Biochemist: The target is the ferredoxin-fold anticodon-binding domain of human FDXACB1: LYPPCYVHDVSFWIDQKKGFDELEFHTVARAVSQDTIISIQFLSRFQHPKTQQVSLCYRLTYQTCDKALTQQQVASMQSQFRKEIQQHLYVIPR

The starting nanobody, numbered sequentially rather than by an antibody scheme, is: QVQLQESGGGLVQPGGSLRLSCAASGFTFSSYAMYWVRQAPEKGLEWVSTINSGGDTIYYKDSVKGRFTVSRDNAKNTLYLQMNSLKPEDAAQYYCARDTYTYTYEGSVRTATWSFQYRGQGTQVTVSS

In silico complex, binder last:
């Protein structure tokens, strides 16, 4: 039961010219969260039939044995993560 | 086949400095993000720092920011950690690590989990007055 588990999804359009580096995505997620993300789940890929733009959706699960991890802390980590992937992976958040 | 060997640990007084090195072989070092992790007695592995494959994206645990500097030399297959202003809470066995991801699948959904199983023997950092 303890500690609580927090789940947040992220989805974004990728830059098909630069490609999407999933290993770097994992690295950024773990680093920004101070290694509190315990799993990353790929949920879906969508390719727009007219424009051929591709979006990806991932589910991030945050958990630690520390009582200090709160919903507000996780929300802050998620917000920072969304900024970092835009900068480093050239994605456009949805 | 993956081999990592840490060195540079030792005994230092609070406020002192140490420079750790990690020699890598058995894989294409320049293609992987690398990590420093540490383990104090009675505790699990604690993430310290991450450096991407090119060395231009670097992250630190909040408690070491401004005191530790990670770097890499891809031509020499070597990872470094400069530790300044050392505190007693920094005392630990330090490891360099490369990620290993395990995937599980449920239909088209896949879940990644990871470990630091590719790490060396570690090097001891002791901080005492």
């Amino acid at each position: 039961l303890y500690p609580p588990c927090y789940v947040h999804d992220v989805s974004f359009w990728i830059d098909q010219k630069k490609g999407f580096d999933e290993l770097e995505f994992h690295t950024v997620a773990r680093a920004v969260s101070q290694d509190t993300i315990i799993s990353i789940q790929f949920l879906s890929r969508f390719q727009h039939p007219k424009t051929q733009q591709v979006s990806l959706c991932y589910r991030l699960t945050y958990q630690t044995c520390d009582k200090a991890l709160t919903q507000q802390q996780v929300a802050s980590m998620q917000s920072q993560f969304r900024k970092e992937i835009q900068q480093h992976l050239y994605v456009i958040p949805r | 086949q993956v081999q990592l060997q840490e060195s540079g640990g030792g005994l230092v007084q609070p406020g002192g400095s140490l420079r750790l090195s990690c020699a890598a072989s058995g894989f294409t070092f320049s293609s992987y993000a690398m990590y420093w992790v540490r383990q104090a007695p009675e505790k699990g592995l604690e993430w310290v720092s991450t450096i991407n494959s090119g060395g231009d994206t670097i992250y630190y645990k909040d408690s070491v920011k401004g005191r530790f500097t990670v770097s890499r030399d891809n031509a020499k297959n070597t990872l470094y950690l400069q530790m300044n202003s050392l505190k007693p809470e920094d005392a630990a066995q330090y490891y360099c690590a490369r990620d290993t991801y395990t995937y599980t699948y449920e239909g088209s959904v896949r879940t990644a989990t990871w470990s630091f199983q590719y790490r060396g023997q570690g090097t001891q950092v002791t901080v005492s007055s």

Where do they meet?

Structural biologist: The site spans a target helix bearing E24, H26 and R30, a strand running through I38 to L43, and E84 and H88 on another helix. The nanobody's CDR3 lies along the strand, while CDR2 reaches toward E84 and H88. Every structure and outcome here is computed, so effects on binding are plausible estimates rather than measurements.

Biochemist: What happens with S53T, at a CDR2 serine with no stable target contact?

Structural biologist: The candidate scores below its parent, the best design so far, and is dropped. Threonine makes no stable contact either, so the contacts don't explain it.

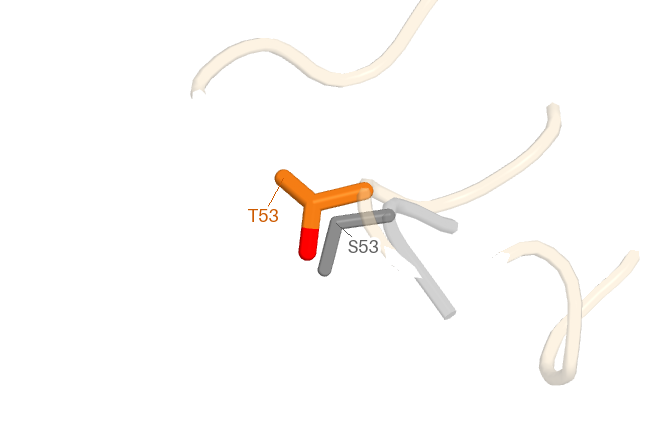
S53T has no target residue near enough to draw; close-ups show the old side chain in gray, the new in orange and target residues in blue. Dashes in these pictures mark polar contacts in a single prediction; a bond that most other predictions lack is treated as absent in the text.

Biochemist: And D56S/K61A? D56 in CDR2 has no lasting contact, and framework K61 grazes target Q34.

Structural biologist: That pair scores far below the parent and is discarded. The nanobody cannot be placed reliably on the target, which such marginal contacts do not account for.

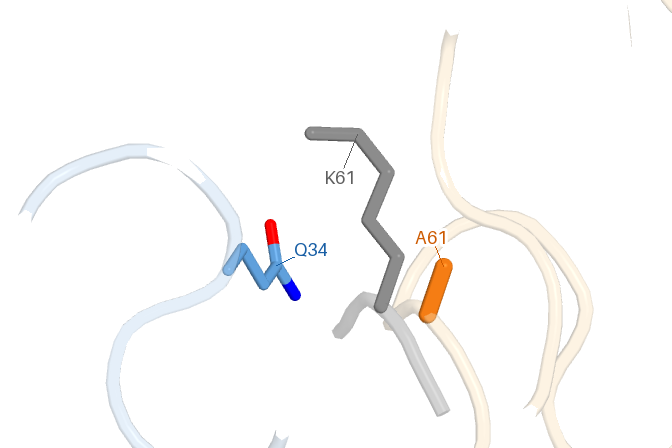
K61A is shown with target Q34.

Biochemist: N52 in CDR2 only brushes target E24. How does N52K fare?

Structural biologist: It scores below the parent, so asparagine stays. Lysine forms a salt bridge with target E24, and some contacts appear elsewhere, but binder T57, Y59 and Y101 lose interactions with target H88, E84 and L23, respectively. Those losses may outweigh the new charge pair.

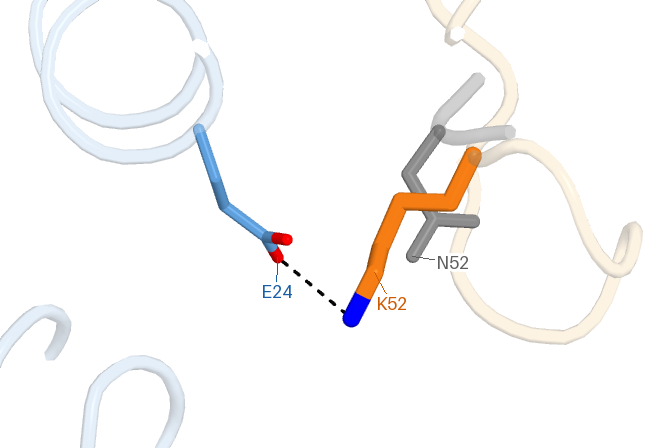
N52K is shown with target E24.

Biochemist: What about T113V/F116Y in CDR3? T113 rests against target S39, and F116 against target R30.

Structural biologist: This candidate scores far above the parent and replaces it. Valine keeps the S39 contact, while tyrosine hydrogen-bonds to R30. An aromatic ring with a hydroxyl plausibly suits that charged neighborhood, although the substitutions arrive together and neither can take sole credit.

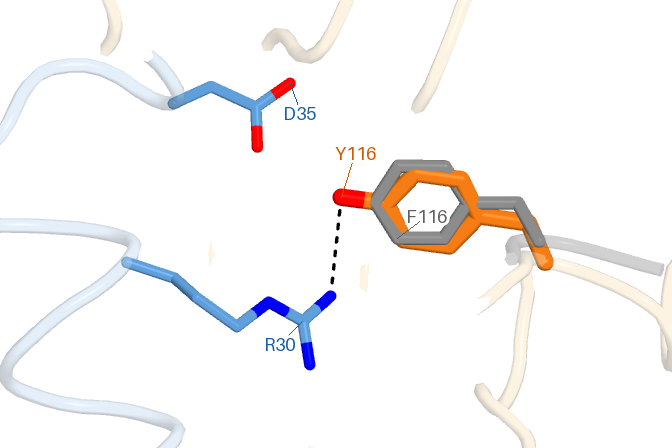
F116Y is shown with target R30 and D35.

Biochemist: Now take R110L/T111Q/W114V in CDR3. R110 makes a salt bridge to target E22 and a backbone hydrogen bond to target F42. T111 hydrogen-bonds to target Q41, and W114 lies against target R30 and I37 through I40.

Structural biologist: It scores far below the parent and is rejected. No dependable arrangement emerges, so new contacts cannot be read. Removing a charge pair and a broad ring between helix and strand probably undermines the loop's fit.

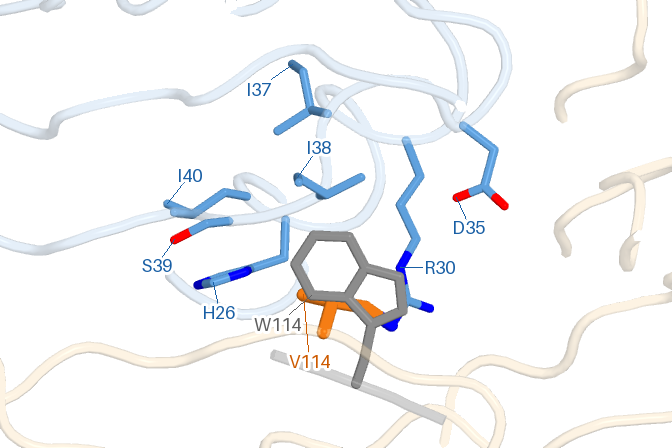
W114V is shown with target H26, R30, D35 and I37 through I40.

Biochemist: How about D56S/K61A/T100V/A112S/V113T? D56 and CDR3's T100 lack stable contacts, and K61 skims target Q34. A112 pairs backbone to backbone with target I40, and V113 touches target S39.

Structural biologist: The combination scores above the parent and is carried forward whole. S112 keeps the backbone bond and adds a hydrogen bond to target H26, while contacts at the other substituted positions are unchanged. Binder N52 gains a hydrogen bond to target E24, and T57 to target E24 and H88, though binder D62 loses one to target Q34. The added bonds may help, but no substitution is isolated. Notably, D56S/K61A is accommodated here despite faring badly alone.

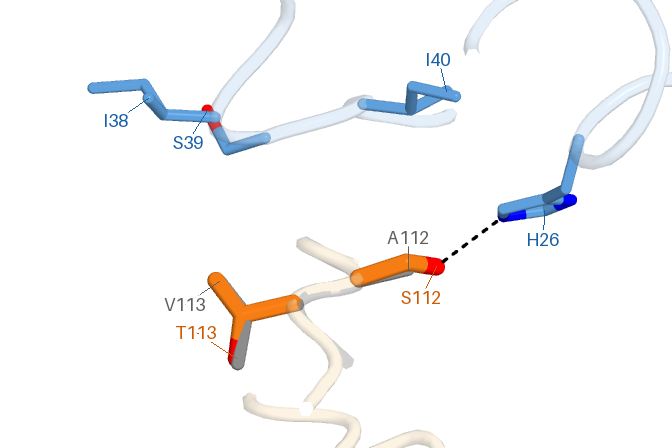
A112S and V113T are shown with target H26, I38, S39 and I40.

Biochemist: Binder S53 still has no steady partner. What does S53K do?

Structural biologist: It scores about level with the parent, which stays. Lysine reaches target D21 to form a salt bridge. At the rim of an interface, such a pair may barely repay the cost of shedding water and ordering a flexible side chain.

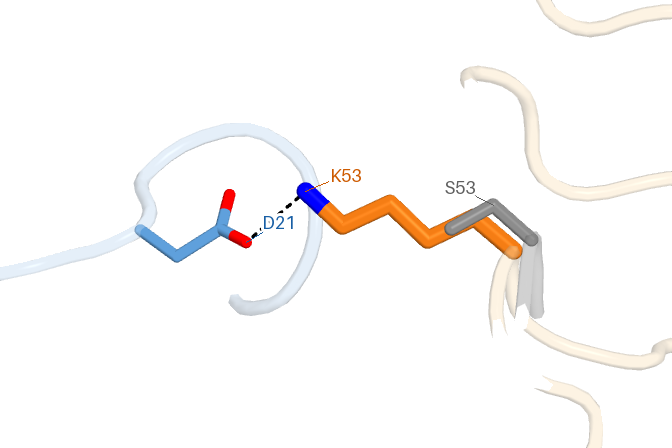
S53K is shown with target D21.

Biochemist: And N52R, now that N52 hydrogen-bonds to target E24?

Structural biologist: There is little difference from the parent, so it is not kept. Arginine makes a salt bridge with E24, but binder T57 loses its hold on target E24 and H88. As with lysine, a long positive side chain here seems to trade one interaction for others.

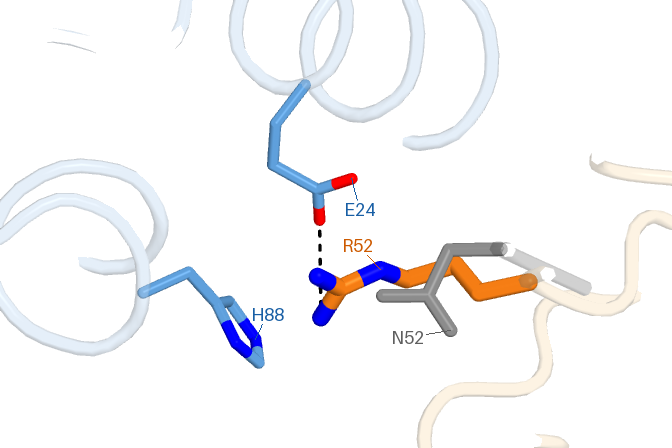
N52R is shown with target E24 and H88.

Biochemist: What of S53K/E106T? Neither S53 nor CDR3's E106 contacts the target consistently.

Structural biologist: Candidate and parent score about alike, and the parent stands. K53 again pairs with target D21, while T106 finds no partner. Binder T57 and Y59 lose hydrogen bonds to target E24 and H88, respectively, perhaps offsetting any gain.

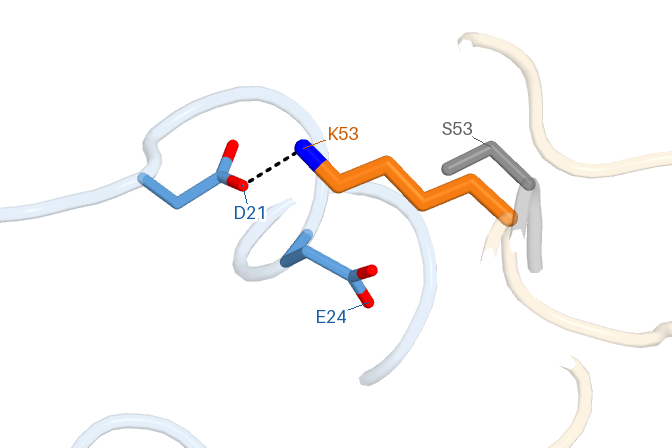
S53K is shown with target D21 and E24.

Biochemist: Consider T57I/S112A. T57 in CDR2 hydrogen-bonds to target E24 and H88 and leans on that histidine. S112 bonds to target H26 and the backbone of target I40.

Structural biologist: This scores slightly above the parent and takes its place. Isoleucine lies against H88 without the hydrogen bonds. Alanine keeps the I40 backbone bond, and binder Y103 now meets target H26. Nonpolar contact may serve as well as those polar bonds, but the gain is small and cannot be assigned to either substitution.

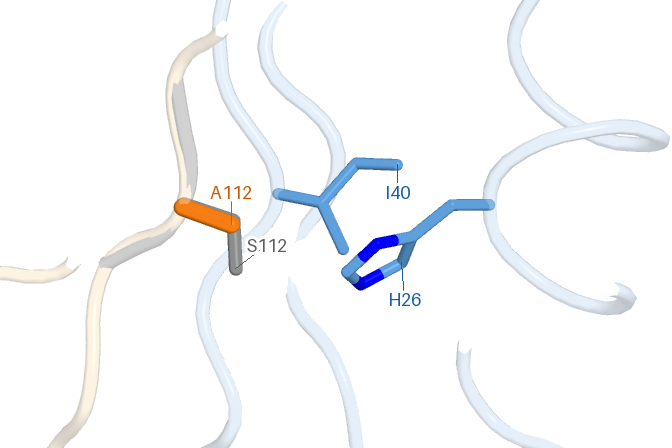
S112A is shown with target H26 and I40.

Biochemist: How does S53K/I58T/E106T compare? I58 is in CDR2, and none of the original residues has a stable target contact.

Structural biologist: It scores roughly even with the parent and is set aside. K53 bridges to target D21, and neither threonine engages. Binder A33 and D99 gain packing against target T27 and R30, respectively, while Y103 leaves target H26. The shifts appear to balance out.

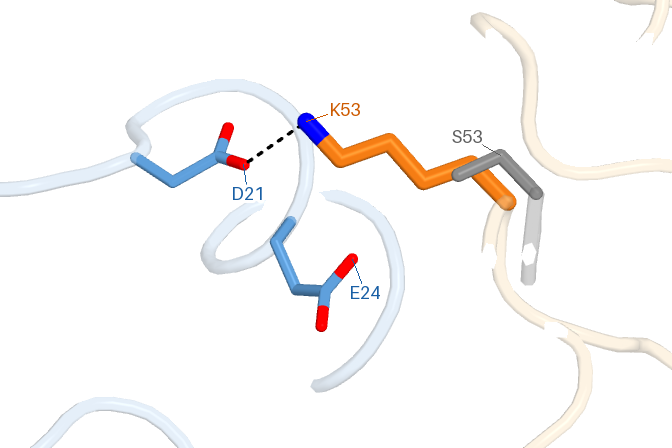
S53K is shown beside target D21 and E24.

Biochemist: And S53R/I58T, at those same unengaged CDR2 positions?

Structural biologist: The result is essentially a tie, leaving the parent in place. Arginine forms salt bridges with both target D21 and E24, while T58 stays out of contact. Extra positive charge beside this acidic patch seems to buy little.

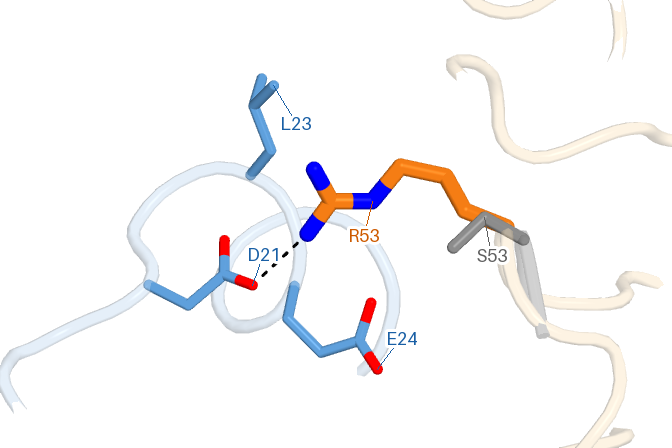
S53R is shown with target D21, L23 and E24.

Biochemist: What about D99Y/S108V/R110N in CDR3? D99 makes a salt bridge with target R30, S108 lightly touches target F42 and L43, and R110 engages target E22 and F42.

Structural biologist: It scores far below the parent and is dropped. The prediction settles on no trustworthy placement. Removing the charges behind both salt bridges is a likely cause, though the individual effects cannot be separated.

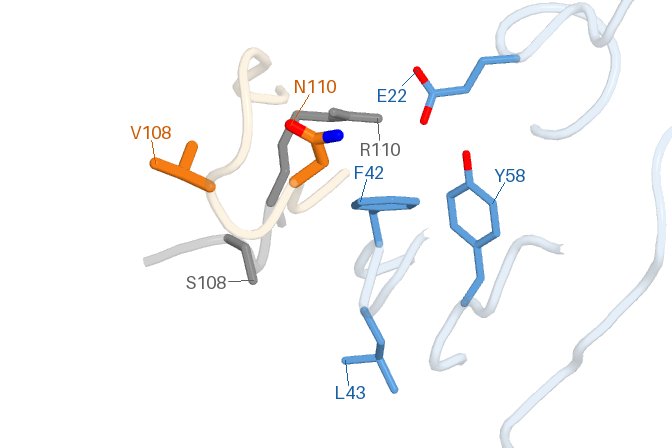
R110N and S108V are shown with target E22, F42, L43 and Y58.

Biochemist: And D99Y/V109L/W114T? In that loop, D99 pairs with target R30, V109 sits against target Q41 and L43, and W114 spans target R30 and I37 through I40.

Structural biologist: The parent is retained, with this candidate scoring far below it. Y99 rests on target T27 and R30 without a salt bridge, and L109 keeps valine's partners. T114 hydrogen-bonds to R30 but no longer contacts the strand. Binder Y35 also loses target R30, and Y60 loses target Q34. New contacts from binder Y101 and Y116 presumably cannot make up for the missing charge and ring.

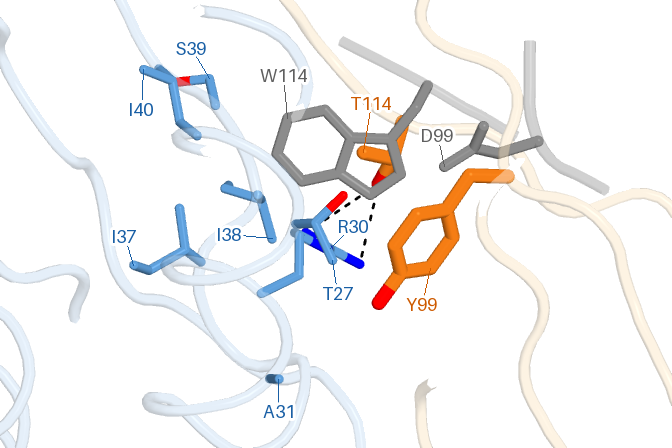
W114T and D99Y are shown with target T27, R30, A31 and I37 through I40.

Biochemist: Which design comes out best overall?

Structural biologist: The one carrying D56S/T57I/K61A/T100V/F116Y, with positions 112 and 113 back at their starting residues. It scores far above the start, and its interface is predicted with confidence. Its sequence is: QVQLQESGGGLVQPGGSLRLSCAASGFTFSSYAMYWVRQAPEKGLEWVSTINSGGSIIYYADSVKGRFTVSRDNAKNTLYLQMNSLKPEDAAQYYCARDVYTYTYEGSVRTATWSYQYRGQGTQVTVSS

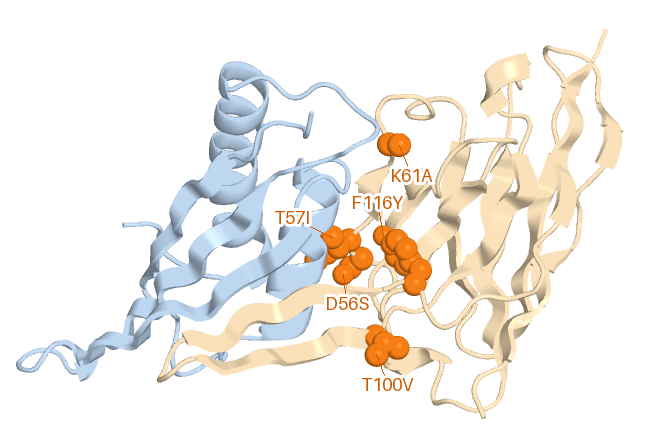
The final complex shows the target in pale blue and the binder in pale orange, with side chains that differ from the start as orange spheres.

Biochemist: So what does this target want from a binder?

Structural biologist: The predictions favor a CDR3 whose backbone pairs with target I40 and F42, using a small residue at binder position 112 and arginine at 110, which also meets target E22. Around target R30, they favor an acidic binder residue at 99, tryptophan at 114 reaching across to the strand, and tyrosines at 35 and 101. Tyrosine also suits position 116, where it hydrogen-bonds to target D35 in the final model.

Elsewhere, binder W47 and Y59 supply aromatic surfaces around target A31, I57 lies on target H88, and a neutral N52 suffices for target E24. Positive charges at binder 52 or 53 add salt bridges without improving predicted binding. Above all, the predictions argue against stripping CDR3 of its charge pairs and large ring: every candidate replacing two of D99, R110 and W114 scores far below its parent, though none of those residues is changed alone.